# Side-chain swaps in a nanobody modelled against an Aeromonas DUF2513 protein

The starting design is a 118-residue nanobody (VHH) that sits against a short strand and neighbouring loops of its target, a DUF2513 domain-containing protein from Aeromonas. All structures and binding effects are computed rather than measured, and reflect how a structure prediction model rates the interface.

Target sequence: MKRDWDVIRGILLKIENEEDLFASLPDKPVWKSELSREENLKLEDDYHQAANILWGHLQILIESGFIDGATAKRVGMNKWSGGIFSPRLTMRGHDLIDTLRPVGMPQKLTKFANERGVELTLDTIKAVFGAFIGSVLA

Starting nanobody: QWQLVESGGGLVQAGGSLRLSCTASGFTFSDADMGWYRQTAGNEREWVAFISRKGMKNYADSVKGRFTISRDNAKNTVYLQMNSLKPEDTAVYYCAARSRGRDGGLHWGQGTPVTVSS

Folding the sequences together gives this model.
């Protein structure tokens, strides 16, 4: 699964604001007799893709120490085991959303890092941001 | 000192219902997020349901549509209504609480056993 900074930013904002992490994820679709077999399978596939993206990013943020009060573990191709109990940002999570909050900042930091031969990752973003701010103020 | 006391567990036939209660003391209940976990022998505790201090509810996929979490801030009590019970719901059910305040820690009750017979 490729890291999507907009998904990361969205998760962090929802946790900070005590909002439902799964509000944008629809209920798993039920089979519709008015649709073809292929159309029904596509609805299921689209749901599972969206769920895998959300749960996969949640897993990375938890494992990397940005989020507390949640667990996420993949137990099948389209199946997740996990729980949401009083999710909150850690100190690192607060620092990360503060970095990502300005519109377009992930794209600017990615470009800045790439120009210097560095990939923007959860591990590098603090150093990249510091260097970026230093270059703007200089 | 935070205290969480569960009640309402017991033996029930598959398809039946139980209502679990958890009465809390030693903290400001209205500022706390509340939830339920369950545990079978030899396994880690599994999250079941969550209700935030603001009343936002979330459920594990395995219980969604069958279980309902609620809270009564006047009675310092969180409830878990369990309908359409299945043998795989057999576990010790734990109440859990977490303050949004400075303490931030997760607190557990002693657990109440639930057995669903086939």
């Amino acid at each position: 699964m490729k890291r999507d900074w907009d998904v990361i930013r969205g998760i962090l904002l929802k946790i900070e604001n005590e909002e439902d992490l799964f509000a944008s994820l629809p209920d798993k679709p039920v089979w519709k007799s008015e649709l073809s077999r292929e159309e029904n399978l596509k609805l299921e596939d689209d749901y599972h893709q969206a769920a895998n993206i959300l749960w996969g990013h949640l897993q990375i943020l938890i494992e990397s120490g940005f989020i507390d009060g949640a667990t996420a573990k993949r137990v099948g191709m389209n199946k997740w085991s996990g729980g949401i109990f009083s999710p909150r940002l850690t100190m690192r999570g607060h620092d990360l959303i503060d970095t990502l909050r300005p519109v377009g900042m992930p794209q600017k930091l990615t470009k800045f890092a790439n120009e210097r031969g560095v990939e923007l990752t959860l591990d590098t973003i603090k150093a990249v941001f510091g260097a970026f701010i230093g270059s703007v103020l200089a | 000192q935070w205290q969480l006391v569960e009640s309402g567990g017991g033996l029930v036939q598959a398809g039946g219902s139980l209502r679990l209660s958890c009465t809390a003391s030693g903290f400001t209940f209205s500022d706390a997020d509340m939830g339920w976990y369950r545990q079978t022998a030899g396994n880690e505790r599994e999250w079941v349901a969550f209700i935030s201090r603001k009343g936002m509810k979330n459920y594990a996929d395995s219980v969604k549509g069958r279980f309902t979490i609620s809270r009564d801030n006047a009675k310092n009590t969180v409830y878990l209504q369990m309908n359409s019970l299945k043998p795989e719901d057999t576990a010790v059910y734990y109440c859990a609480a977490r303050s949004r305040g400075r303490d931030g820690g997760l607190h557990w009750g002693q657990g109440t056993p639930v057995t669903v017979s086939s």

Residues are numbered sequentially along each chain, not by an antibody scheme. Target F85 lies among binder Y37, F50, A96, R98 and L106, while binder W47 rests against target G83 and I84. CDR2 faces the target's acidic E18, E19 and D20, and CDR3 reaches target E18, D68 and R88. Each mutant is compared with the parent sequence, meaning the best design up to that point.

## K54H and R100N

Binder K54 in CDR2 lies against target E18. Binder R100 in CDR3 forms a salt bridge with the same glutamate and a hydrogen bond to the backbone of target P87, although it sits near the like-charged target R88. The double mutant is predicted to bind far more weakly, and it cannot be placed reliably on the target. Removing two positive charges around E18 is a likely cause, but their contributions cannot be separated.

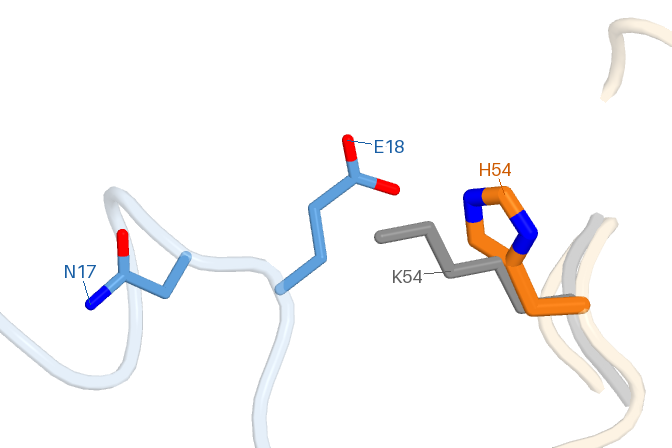
K54H is overlaid on the parent's pose near target N17 and E18, with the old side chain gray, the new one orange and target residues blue. In every panel, a dashed line is a polar contact in that particular model; the text counts only contacts that most of the models share.

## G35Y

Binder G35 in CDR1 makes only glancing contact with target F85. The swap to tyrosine is predicted to destabilize the complex severely, and no dependable binding mode emerges. Glycine probably leaves room for the target's ring, room that a side chain would take up.

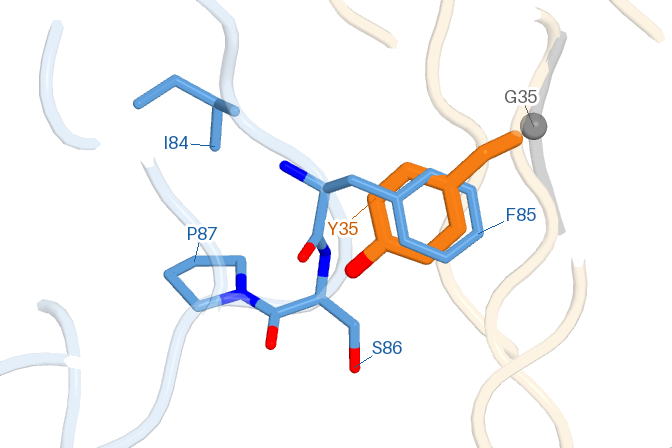
G35Y is overlaid on the parent's pose beside target I84, F85, S86 and P87.

## R53Y

Binder R53 in CDR2 forms a salt bridge with target E18. With tyrosine here, the nanobody is predicted to bind more weakly, though the loss is smaller than in the preceding mutants. The new contacts are uncertain, but a neutral ring cannot keep the charge pair, which may account for the decline.

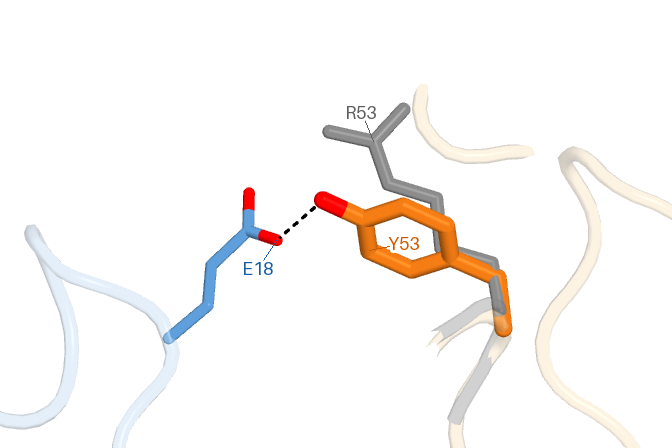
R53Y is shown with target E18.

## G101A

Binder G101 in CDR3 only brushes target R88. The alanine mutant is predicted to bind more tightly and becomes the parent sequence. A101 has no persistent contact with the target, so its contacts do not explain the gain. One possibility is that alanine, being less flexible than glycine, steadies the loop.

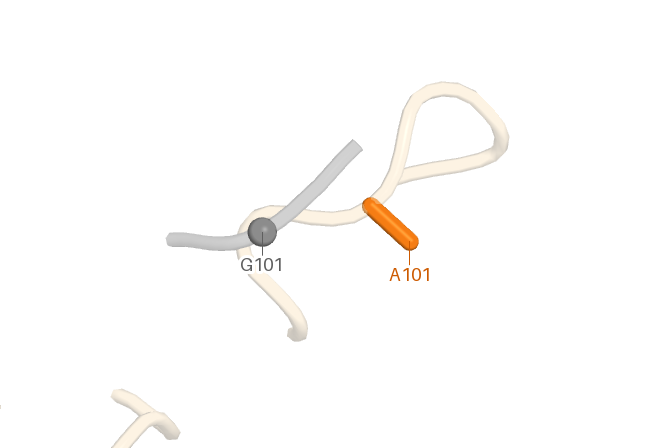
G101A is shown with no target residue close enough to draw.

## D33S and S99E

Binder D33 in CDR1 rests against target S86 and hydrogen-bonds to it, while lying near the like-charged target E18. Binder S99 in CDR3 grazes target R88 in the new parent sequence. Together, the swaps are predicted to destabilize the complex greatly, leaving the nanobody's position unresolved. Any attraction between the new glutamate and target R88 seems insufficient, and either swap could be responsible.

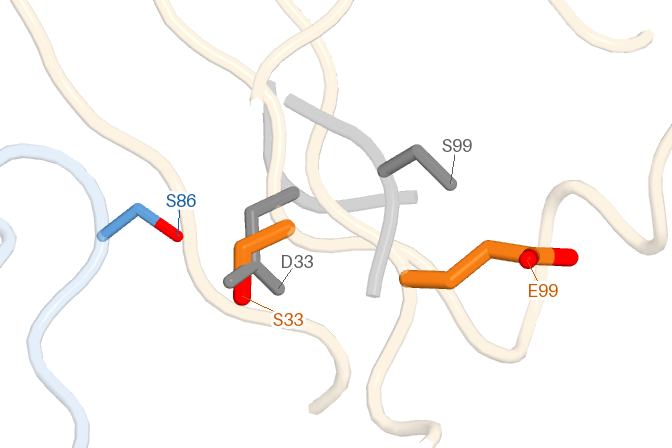
D33S and S99E are shown with target S86.

## R98G

Binder R98 in CDR3 forms a salt bridge with target D68 and lies along target F85, S86 and R88, despite sharing a positive charge with the last. The glycine mutant is predicted to bind far more weakly and has no trustworthy placement. Deleting this side chain presumably costs both the charge pair and part of the enclosure around F85, outweighing any relief from repulsion.

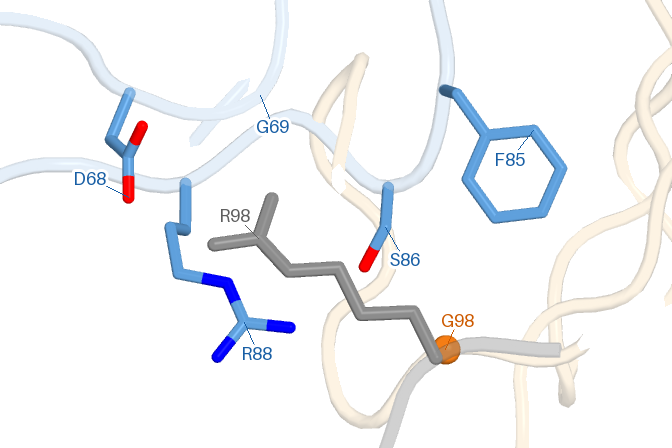
R98G is overlaid on the parent's pose with target D68, G69, F85, S86 and R88.

## S99Y

Binder S99, which has only marginal contact with target R88, is swapped on its own for tyrosine. This mutant is predicted to bind much more weakly, and its orientation on the target is unclear. So faint an original contact does not explain the loss. A small residue may be needed for CDR3 to present the flanking R98 and R100.

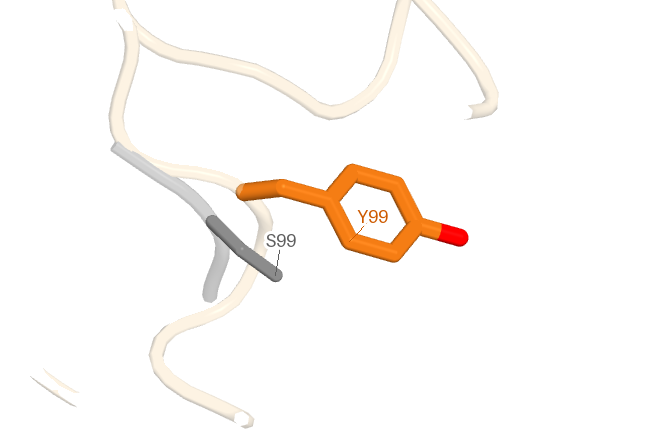
S99Y is overlaid on the parent's pose, with no target residue near enough to draw.

## F50Y and S99K

Binder F50 in CDR2 spans target I84, F85, S86 and P87, while binder S99 sits just within reach of target R88. The pair of swaps is predicted to destabilize the complex sharply, and no reliable contacts can be assigned. The added hydroxyl may crowd a snug site, or the lysine may repel R88 or disturb CDR3, but this mutant cannot distinguish these effects.

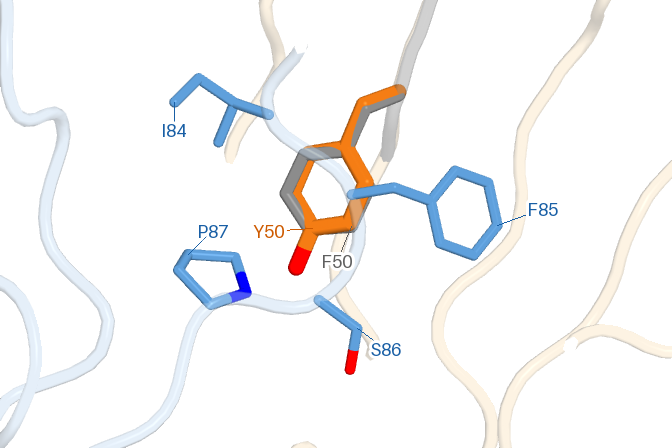
F50Y is overlaid on the parent's pose against target I84 through P87.

## R98E

This swap reverses the charge of binder R98, the partner of target D68 and a neighbour of target F85, S86 and R88. The mutant is predicted to bind far more weakly, with no well-defined docking. Glutamate could in principle pair with R88, but it probably faces repulsion from D68 and is too short to cover the surface that arginine does.

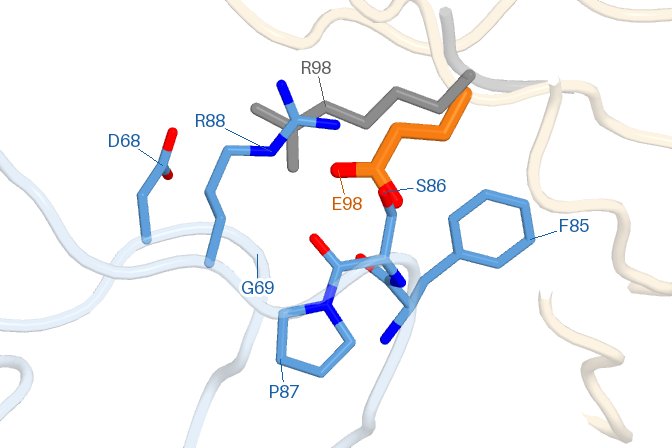
R98E is overlaid on the parent's pose with target D68, G69 and F85 through R88.

## F50N

The ring of binder F50, which covers target I84 through P87, gives way to a small polar amide. The swap is predicted to destabilize the complex greatly. N50 still touches target F85 and adds a hydrogen bond to the backbone of target I84, but no longer meets S86 or P87. Elsewhere, binder W47 loses its hydrogen bond to that backbone, binder N58 its hydrogen bond to target D20, and binder R98 its salt bridge with target D68. These scattered losses suggest that the ring helps seat the whole interface.

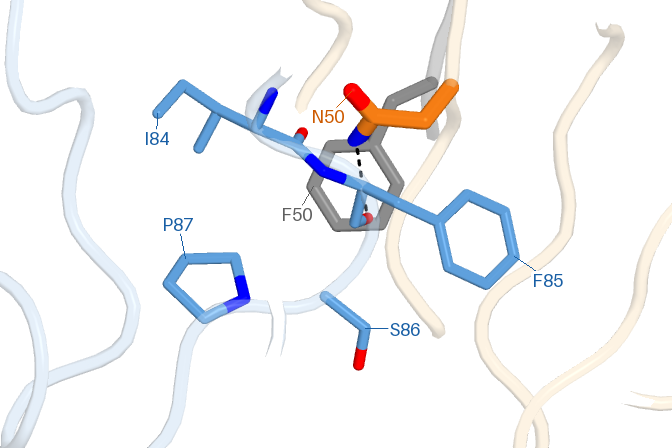
F50N is shown with target I84, F85, S86 and P87.

## F50V

Valine keeps binder position 50 hydrophobic but offers less surface than phenylalanine to target I84 through P87. The mutant is predicted to bind much more weakly. V50 reaches only target F85. Binder W47 gains contact with target G82 while losing both its packing and its backbone hydrogen bond at target I84, and binder N58 loses its hydrogen bond to target D20. Hydrophobicity alone appears insufficient without the ring's size and shape.

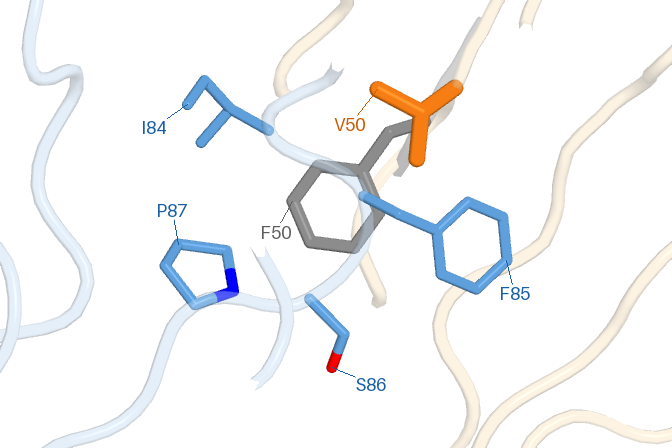
F50V is shown beside target I84 through P87.

## G35T and A96D

Binder G35 lightly touches target F85, and binder A96 in CDR3 sits directly against it. The double swap is predicted to destabilize the complex severely, and no credible arrangement is found. Both changes add bulk near the ring, and aspartate would also put a charge against a nonpolar surface. Either could plausibly keep F85 from settling in.

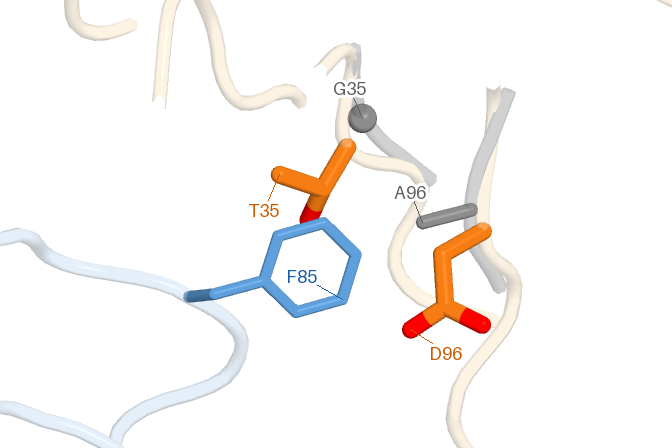
G35T and A96D are overlaid on the parent's pose around target F85.

## D33S and S99D

Binder D33 hydrogen-bonds to target S86, and binder S99 skims target R88. With serine and aspartate exchanged between these positions, the nanobody is predicted to bind far more weakly, and its contacts cannot be read with confidence. Net charge is unchanged, so the location of the carboxylate appears to matter, although neither swap is isolated here.

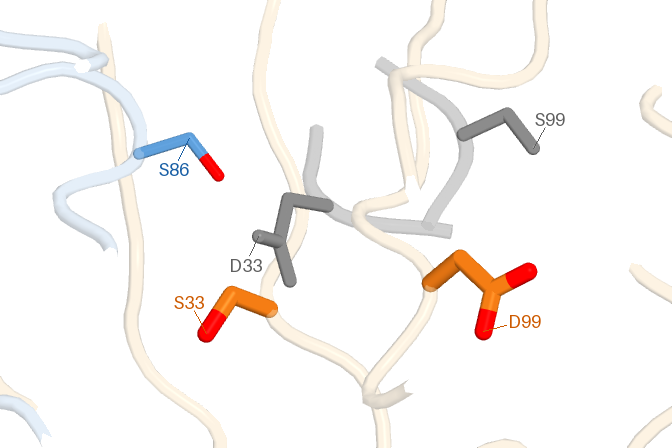
D33S and S99D are shown with target S86.

## M56V and L106I

Binder M56 in CDR2 lies against target E19 and D20, and binder L106 in CDR3 borders target F85. These swaps are predicted to stabilize the complex, and both join G101A in the parent sequence. V56 and I106 keep the same partners, while binder K54 gains a hydrogen bond to the backbone of target N17. The β-branched side chains may provide similar packing with less flexibility, but neither can be credited individually.

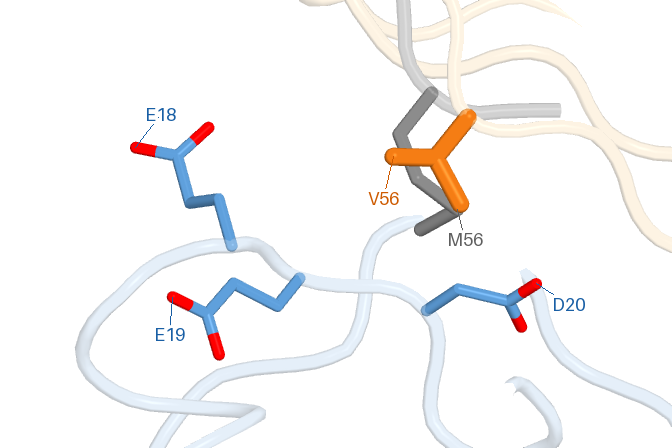
M56V is shown with target E18, E19 and D20.

## D33S

Binder D33, hydrogen-bonded to target S86 and close to the negative target E18, is now swapped alone. The serine mutant is predicted to bind much more weakly and lacks a dependable placement. Serine may be too short to maintain the bond to S86, a cost that apparently exceeds any reduced repulsion. This swap could account for both earlier double mutants containing it, so the separate effects of S99E and S99D remain unknown.

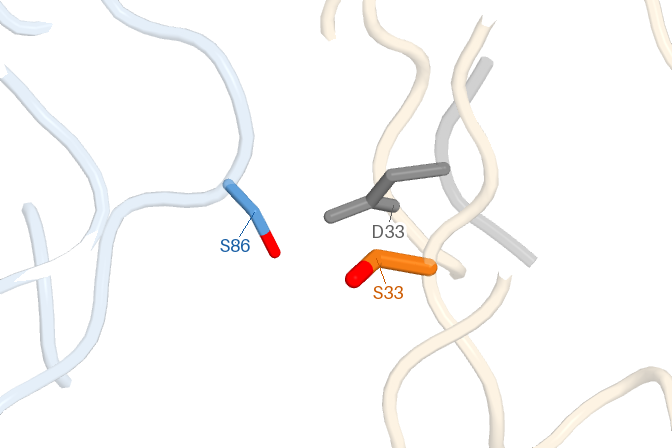
D33S is shown next to target S86.

## G35S and R98E

Binder G35 lies at the edge of target F85, while binder R98 pairs with target D68 and contacts target F85, S86 and R88. The combination is predicted to destabilize the complex greatly, leaving the bound geometry uncertain. R98E alone carries a large penalty in the previous parent sequence, so the result says little about serine at position 35.

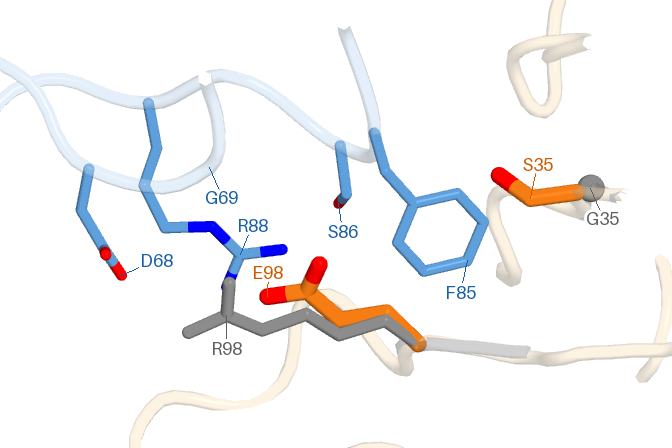
R98E and G35S are overlaid on the parent's pose with target D68, G69, F85, S86 and R88.

## R98F and I106W

Binder R98 and I106 both flank target F85, and R98 also supplies the salt bridge to target D68. With aromatic residues at both positions, the mutant is predicted to bind far more weakly, and no convincing complex results. The lost charge pair, crowding around F85, or both may outweigh any benefit from ring stacking.

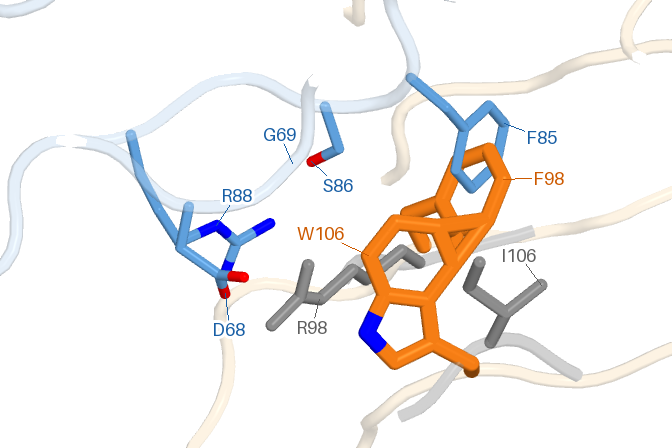
R98F and I106W are overlaid on the parent's pose with target D68, G69, F85, S86 and R88.

## The final design and what the target favors

The best design carries M56V, G101A and L106I. It is predicted to bind far more tightly than the starting design, and its interface is modelled with moderate confidence. In this model, binder D103 also forms a salt bridge with target R88, and binder N58 contacts target F22.

Final nanobody: QWQLVESGGGLVQAGGSLRLSCTASGFTFSDADMGWYRQTAGNEREWVAFISRKGVKNYADSVKGRFTISRDNAKNTVYLQMNSLKPEDTAVYYCAARSRARDGGIHWGQGTPVTVSS

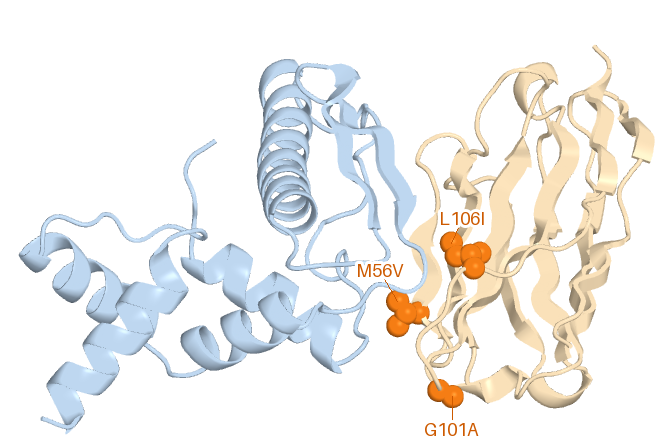
The whole final complex is shown with the target pale blue, the binder pale orange and the side chains changed from the start as orange spheres.

The predictions favor a close-fitting pocket for target F85, with phenylalanine at binder position 50, glycine at 35, a small nonpolar residue at 96 and an aliphatic one at 106. The last two preferences rest only on double mutants. Framework Y37 and W47 complete this surface in the models but are not varied.

Around the pocket, the predictions favor binder R98 for target D68, binder D33 for target S86, and positive side chains facing target E18, at position 53 and probably at 54 or 100. Predicted gains come from conservative swaps that preserve these contacts. The changes to avoid are shrinking the ring at 50, adding bulk or negative charge around target F85, placing a large side chain at 99, and giving up a salt bridge or hydrogen bond merely because a like charge lies nearby.